# A nanobody against a MazF family toxin

The starting design is a 117-residue nanobody (VHH), modelled with all three of its CDR loops against a MazF family toxin-antitoxin protein from Paucilactobacillus suebicus. Every structure and every binding outcome described here is computed rather than measured.

Target sequence: MALVESEDGKTRPILILETDGNGIKFFKITSKYENKSAFIKAQYFPITDWNAVGLTKPSYIDTGKIYNIDNLVSFNIKQIGILPVDDINKLAQFIREYQMRIKKLNE

Starting nanobody: QVQLVESGGGLVQPGGSLRLSCAASRSISSFLLMGWYRQAPGKERESVASHVLRSTTNYADSVKGRFTISRDNAKNTVYLQMNSLKPEDTAVYYCTTIDLSTFETSWGQGTQVTVSS

Predicted complex (target, then binder):
């Protein structure tokens, strides 16, 4: 888990998936869940113990898109926590089962 | 599909040491997670040690200070150094990976570790 600060001073929690010398791949993390469509919610993985991983409120991993930062020089990144191994395994399963959840929604 | 081959298991006395190896059929830098689980007779499989995101390591509380996970990227191999072994460490040890691009989980066939006098 990390916080990413943009040039406008806003910060967003992210789950970093990969780093190399020039870039970072990540999922966005959001607390805005209630007002999302069922199809959007099908991509939101609930973080079980969000407090323990450095988050301040119930939060979800948005698995809908992997984002890239290609040049770290323009961003401030601060580590705030580590996702437990059990949650990483559940996240991987959640992503693999996405098509099943979409089928159920299309009834 | 990735192939995982564990080695280094065996019989050892309490207090002894073993080093497990897991060789992967492709680059280990392509895994979100690569690590070790174990399963004792009559128990559920449990996490022992893992690398997450290439730099983060995690250990079960029962092995902290005794076991060390490491890797050799050039050999596509992850190691588990097990020191101060106890009878309760007796289990089949499995290597596991989660693919970073597909999120598929792969398992090795396991290697037996037996700690007995």
């Amino acid at each position: 888990m990390a916080l990413v600060e943009s040039e406008d001073g806003k910060t967003r929690p992210i789950l970093i998936l990969e780093t190399d010398g020039n870039g970072i791949k990540f999922f966005k993390i959001t607390s805005k869940y209630e007002n999302k469509s069922a199809f959007i919610k099908a991509q939101y993985f609930p973080i079980t113990d969000w407090n323990a991983v450095g988050l301040t409120k119930p939060s979800y991993i948005d698995t809908g898109k992997i984002y890239n930062i290609d040049n770290l020089v323009s961003f401030n990144i601060k580590q705030i926590g580590i996702l437990p191994v059990d949650d990483i395994n559940k996240l991987a399963q959640f992503i693999r089962e996405y098509q099943m959840r979409i089928k159920k929604l299309n009834e | 599909q990735v192939q995982l081959v564990e080695s280094g298991g065996g019989l050892v006395q309490p207090g002894g040491s073993l080093r497990l190896s897991c060789a992967a059929s492709r680059s280990i830098s392509s895994f979100l997670l690569m690590g070790w689980y174990r399963q004792a007779p009559g128990k559920e499989r449990e996490s022992v040690a893992s690398h997450v995101l290439r730099s983060t390591t995690n250990y079960a509380d029962s092995v902290k200070g005794r076991f060390t996970i490491s890797r050799d990227n050039a050999k596509n191999t992850v190691y588990l150094q097990m020191n101060s072994l106890k009878p309760e460490d007796t289990a089949v040890y499995y290597c596991t990976t989660i693919d970073l691009s597909t999120f598929e989980t792969s398992w090795g066939q396991g290697t037996q570790v037996t700690v007995s006098s």

Residues are numbered sequentially along each chain, without an antibody numbering scheme.

The binder covers a target helix, the loop leading into it and a neighbouring strand. From CDR1, L32 and L33 rest on the helix at target I88, while framework Y37 hydrogen-bonds to target N89. In CDR2, V52 also meets I88, L53 lies against the strand at I16 and L17, and R54 forms a salt bridge with E18. Binder T56 and N58 touch target I82 and V85, respectively.

CDR3 spans both strand and helix. Its I98 meets target I88, N89 and A92, and L100 meets L17 and E18. F103 sits against F27, A92 and I95, with its backbone hydrogen-bonded to target R96, which binder E104 and T105 also engage.

Each mutant is built on, and compared with, the working design: the best one so far, initially the starting nanobody.

## CDR2 and the CDR3 aromatic ring

Problem: Predict the outcome of the CDR2 swap T56Q on complex formation with the target.

Solution: Complex formation is predicted to be disfavoured, and the swap is dropped. Threonine rests against target I82, whereas the mutant cannot be placed reliably on the target. A long, flexible amide may suit that hydrophobic neighbour less well than compact threonine does.

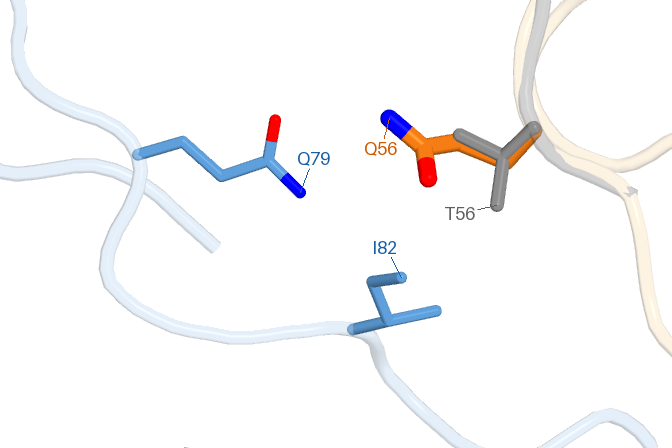
T56Q overlaid on the earlier pose near target Q79 and I82, with the old side chain gray, the new one orange and target residues blue. Only one of the repeated predictions is pictured each time, with dashes for its possible hydrogen bonds; a bond that most other predictions lack is treated as absent in the text.

Problem: Is it true that L53P in CDR2, together with F103I in CDR3, would leave binding unaffected?

Solution: No, binding is expected to drop, so neither swap is kept. L53 covers target I16 and L17, and F103 covers F27, A92 and I95. The mutant has no dependable pose. Proline constrains the backbone and isoleucine lacks the broad aromatic face, so either could be responsible.

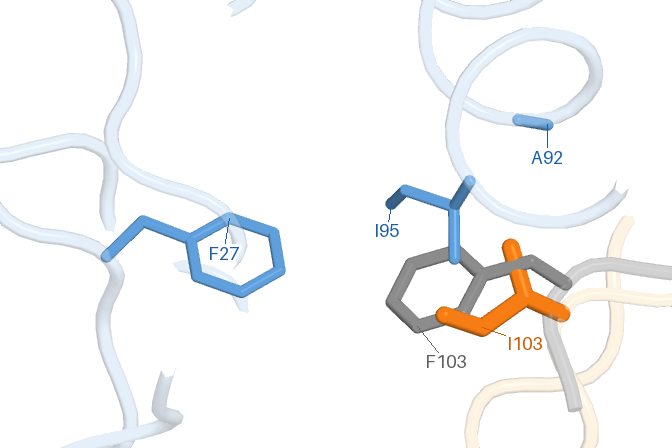
F103I overlaid on the earlier pose beside target F27, A92 and I95.

Problem: Would you expect T56I with F103W to destabilise the binder–target complex?

Solution: Yes, the complex is predicted to be destabilised, and the working design stands. Isoleucine looks a reasonable partner for target I82, and tryptophan keeps an aromatic ring for F27, yet no convincing arrangement emerges. The larger ring may crowd its site, though the pair does not isolate that effect.

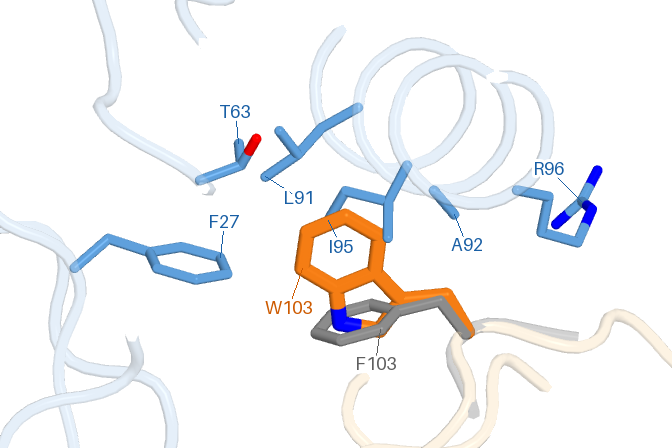
F103W overlaid on the earlier pose among target F27, L91, A92, I95 and R96.

Problem: What is the outcome for complex formation when L53W is combined with F103H?

Solution: Complex formation is predicted to be disfavoured, and both swaps are discarded. Tryptophan adds bulk where leucine meets target I16 and L17, while histidine offers a polar ring to the hydrophobic F27, A92 and I95. Either mismatch might explain why the mutant's position is uncertain.

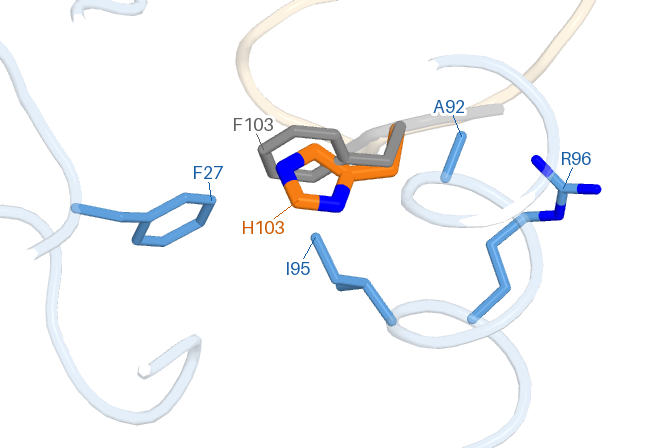
F103H overlaid on the earlier pose near target F27, A92, I95 and R96.

## The target's loop and the start of its helix

Problem: Is it true that the CDR1 swap L32I would leave binding unaffected?

Solution: No, predicted binding falls, and leucine stays. L32 leans on target I88, but with isoleucine the model finds no trustworthy pose. The two side chains are isomers, which suggests that shape matters here: isoleucine branches closer to the backbone and may fit the loop or the target less comfortably.

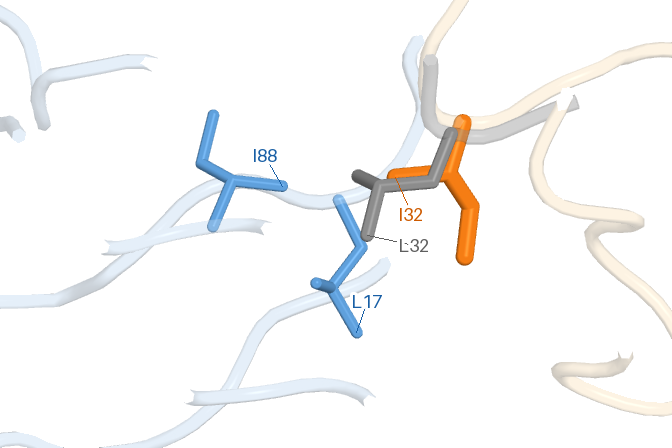
L32I overlaid on the earlier pose beside target L17 and I88.

Problem: Would you expect N58Q, in CDR2, to destabilise the complex?

Solution: No, the complex is predicted to be greatly stabilised, and this mutant becomes the working design. Asparagine touches only target V85. Glutamine lies along I82, P84 and V85 and hydrogen-bonds to the backbone of L83 and V85.

The extra methylene apparently brings the same amide group within reach of the target's main chain. Loops often leave backbone NH and carbonyl groups available, and an amide can pair with both.

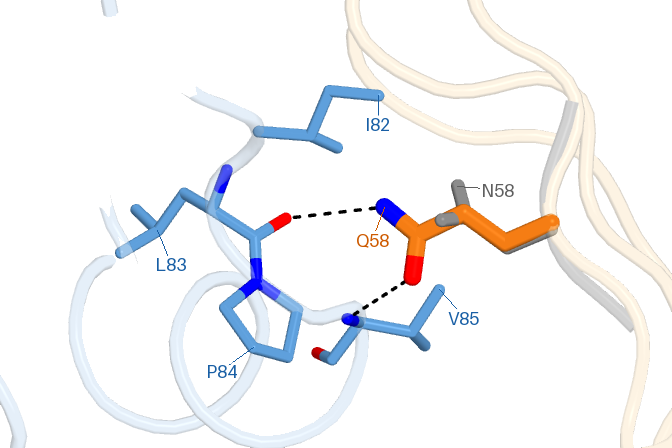
N58Q beside target I82, L83, P84 and V85.

Problem: Predict how the CDR2 pair L53P and T56I affects complex formation.

Solution: The complex is predicted to form less favourably, so the working design keeps only N58Q. In that design, L53 just grazes target I16 and L17, and T56 just grazes I82. I56 makes fuller contact with I82, while P53 has no lasting partner.

Elsewhere, binder F103 gains target I66, but L33 loses V85, V52 loses I88 and Q58 loses P84. These scattered losses seem to outweigh the gains.

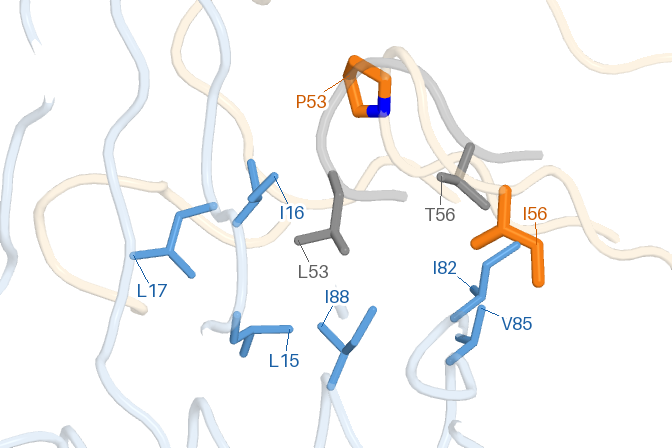
T56I and L53P with target I16, L17, I82, V85 and I88.

Problem: Is it true that L33T in CDR1, with Q58E in CDR2, would leave binding unaffected?

Solution: No, binding is expected to drop sharply, and the pair is rejected. The mutant has no reliable placement. Threonine offers less hydrophobic surface than L33 presents to target V85 and I88. Glutamate keeps glutamine's length but is charged and cannot donate a side-chain hydrogen bond, which could spoil the pairing with the L83 and V85 backbone.

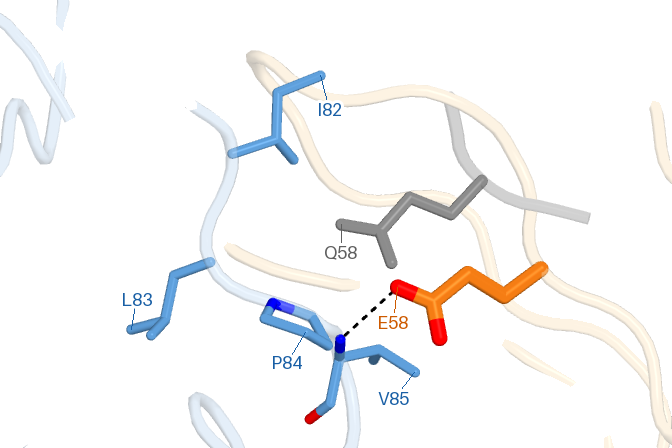
Q58E near target I82, L83, P84 and V85.

## Between the target's strand and helix

Problem: Would you expect L53P on its own to destabilise the complex?

Solution: Yes, the model destabilises it severely, and the swap is not taken up here. No credible pose remains. Leucine's light touch on target I16 and L17 hardly accounts for so large an effect, so proline may be restricting CDR2 in a way that this version of the loop accommodates poorly.

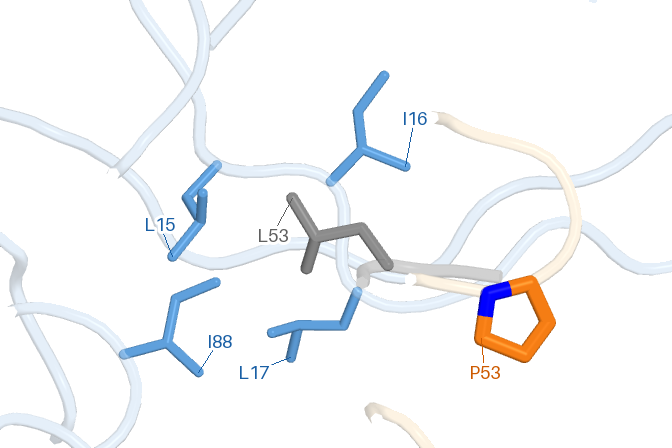
L53P overlaid on the earlier pose near target L15, I16, L17 and I88.

Problem: Predict the outcome of L32A together with F103Y on complex formation.

Solution: Complex formation is predicted to be strongly disfavoured, and neither swap is carried forward. Alanine removes most of the side chain that meets target I88, and tyrosine brings a hydroxyl to the hydrophobic surface of F27, A92 and I95. With no secure pose, the two effects cannot be separated.

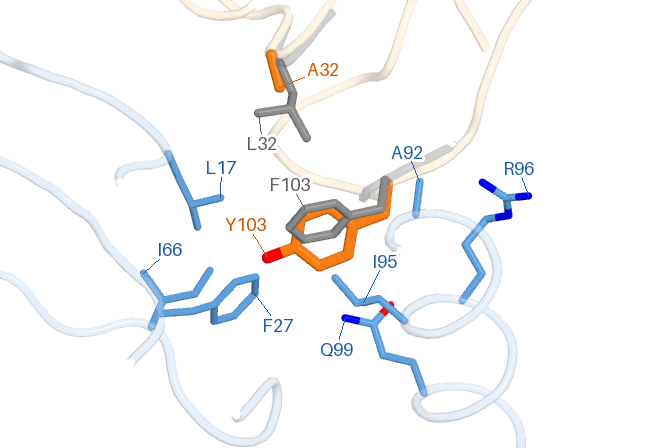
F103Y and L32A overlaid on the earlier pose, with target L17, F27, A92, I95 and R96.

Problem: Is it true that L33T alone would leave binding unaffected?

Solution: Yes, predicted binding is essentially unchanged, and the working design retains leucine. T33 still touches target I88, although both it and binder Y37 lose contact with V85. Those V85 contacts therefore seem dispensable. This also points to Q58E as the likely main cause of the loss when the two swaps are combined.

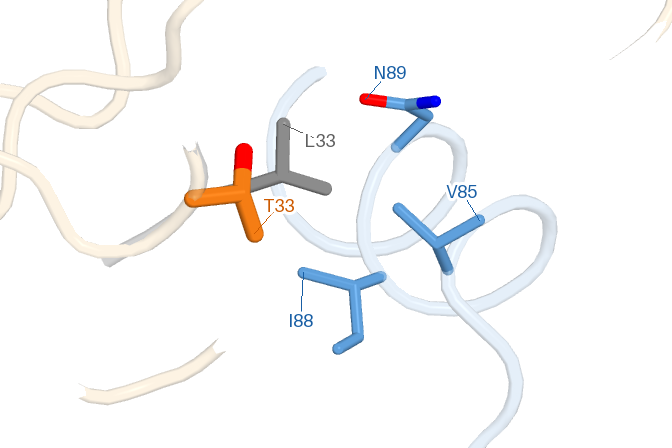
L33T beside target V85, I88 and N89.

Problem: Would you expect the adjacent swaps L53P and R54S to destabilise the complex?

Solution: No, the complex is predicted to be stabilised, and both swaps join N58Q in the working design. Before the change, R54 merely rests against target E18. S54 nestles against I16, L17 and E18 and hydrogen-bonds to the backbone of I16 and L17. P53 makes no persistent contact, and binder L32 loses I88 while L33 and Y37 lose V85.

A small residue probably lets CDR2 approach the strand closely. Since L53P alone is harmful in the model, serine evidently changes how proline is accommodated. R54S is not tested alone, however, so the gain belongs to the pair.

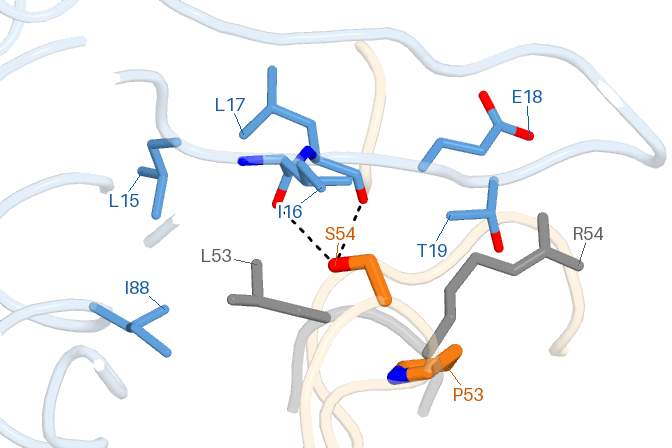
R54S and L53P along target I16, L17, E18 and T19.

## CDR3 and the backbone contacts of CDR2

Problem: How does complex formation respond to the CDR3 swaps T102L and F103L?

Solution: It is predicted to be heavily disfavoured, and both are dropped. T102 only brushes target R96, while F103 lies against F27, A92 and I95. The mutant cannot be positioned with confidence. Leucine may fill the aromatic site poorly, or the added bulk at 102 may disturb the loop.

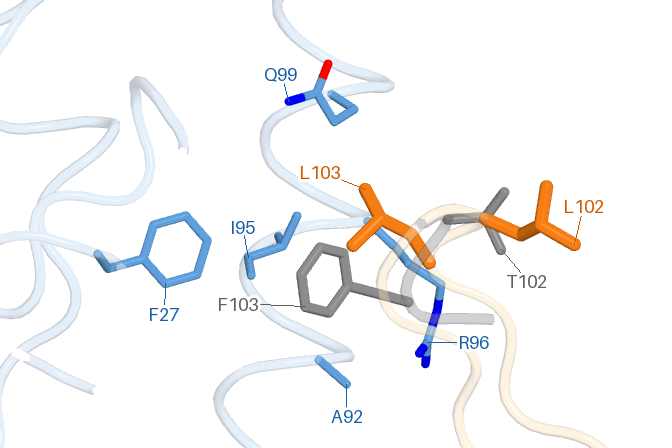
F103L and T102L overlaid on the earlier pose near target F27, A92, I95, R96 and Q99.

Problem: Is it true that E104R with T105S, both in CDR3, would leave binding unaffected?

Solution: No, binding is expected to fall steeply, so the working design stands. E104 and T105 both engage target R96. In the mutant the binder shifts: R104 finds no stable partner, and S105 hydrogen-bonds to target E18 instead. Binder L33 loses I88, T56 loses I82, and S54 loses its bond to the L17 backbone. Repulsion between R104 and target R96 is a plausible cause, though the serine may contribute.

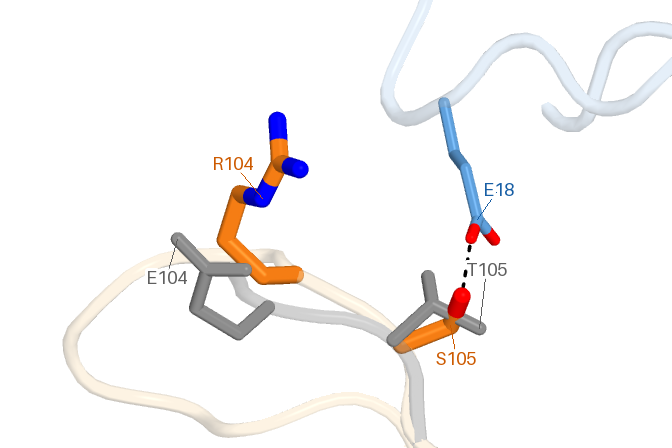
T105S and E104R shown with target E18.

Problem: Would you expect Q58N, which restores the starting residue, to destabilise the complex?

Solution: Yes, the predicted destabilisation is large, and glutamine stays. Q58 bonds to the backbone of target L83 and V85 and touches P84, while the shorter amide yields no dependable pose. Reach appears to matter just as it does before CDR2 acquires P53 and S54.

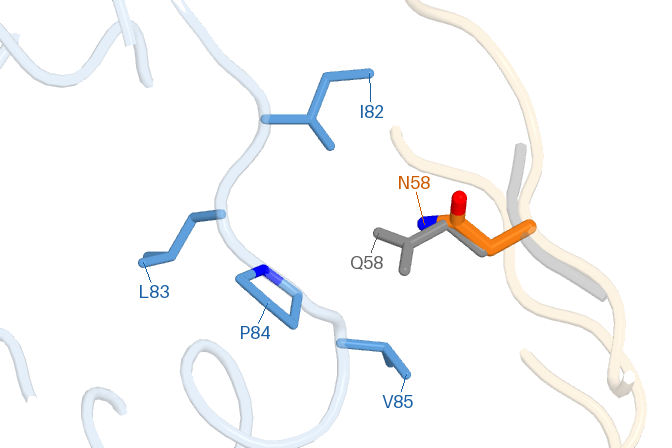
Q58N overlaid on the earlier pose beside target I82, L83, P84 and V85.

Problem: Predict the outcome of S54T together with F103L on complex formation.

Solution: Complex formation is predicted to be strongly disfavoured, and the pair is set aside. The mutant's placement is unresolved. Threonine keeps the hydroxyl, but its extra methyl may crowd the close approach to target I16 and L17. Leucine again removes the ring facing F27, so S54T cannot be blamed by itself.

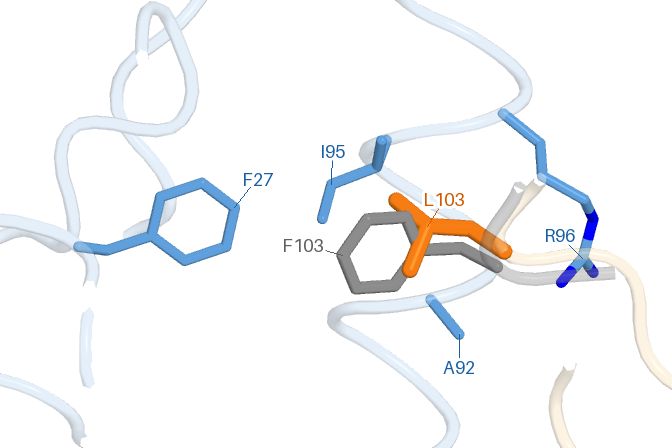
F103L overlaid on the earlier pose among target F27, A92, I95 and R96.

Problem: Is it true that the CDR3 swap I98T would leave binding unaffected?

Solution: No, predicted binding drops markedly, and isoleucine remains. I98 rests on the target helix at N89 and A92, and with threonine no convincing pose is found. Both residues branch near the backbone, so the loss probably reflects threonine's smaller, more polar surface.

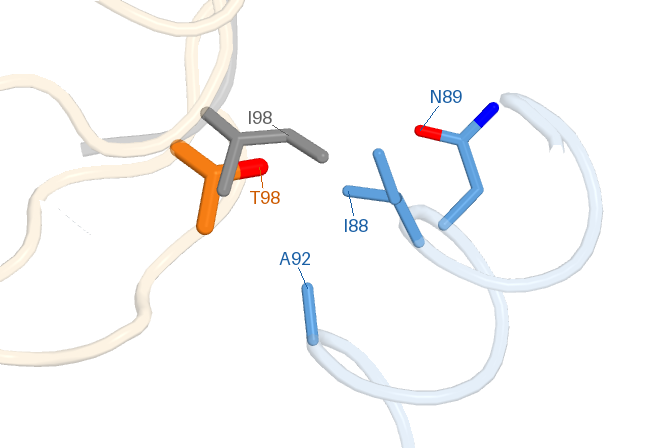
I98T overlaid on the earlier pose near target I88, N89 and A92.

## What this target asks of a binder

The best design overall carries L53P, R54S and N58Q. Its predicted binding is far better than the starting nanobody's, although confidence in the modelled interface is only moderate.

Final nanobody: QVQLVESGGGLVQPGGSLRLSCAASRSISSFLLMGWYRQAPGKERESVASHVPSSTTQYADSVKGRFTISRDNAKNTVYLQMNSLKPEDTAVYYCTTIDLSTFETSWGQGTQVTVSS

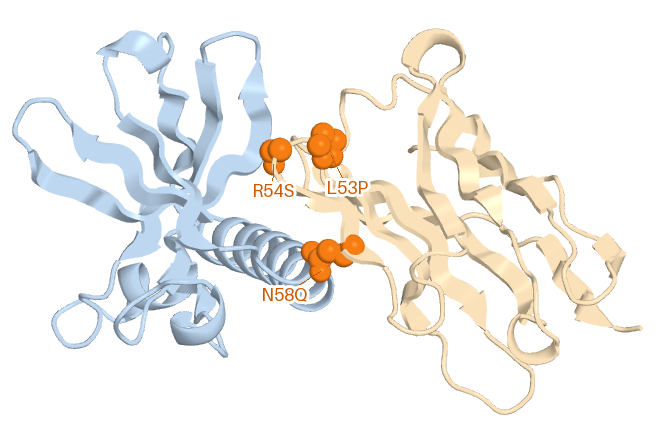
The whole final complex, with the target pale blue, the binder pale orange and the side chains that differ from the start as orange spheres.

The predictions favour a CDR2 that hydrogen-bonds to the target's backbone at two sites. The best-supported choice is glutamine at binder position 58, long enough to reach target L83 and V85. At the I16 and L17 strand, they favour serine at 54 paired with proline at 53.

Around these sites, they favour well-fitted hydrophobic side chains: I98 against the target helix, L32, which ends up against target L17, and F103 against F27, A92 and I95. Every mutant replacing F103 fares worse, though each also carries another swap. Binder E104 and T105 are best kept beside target R96, while position 33 tolerates leucine or threonine.

The models argue against a shorter or acidic residue at 58, threonine at 98, isoleucine at 32, glutamine at 56 and proline at 53 without the neighbouring serine. A positive charge facing target R96 is probably best avoided too.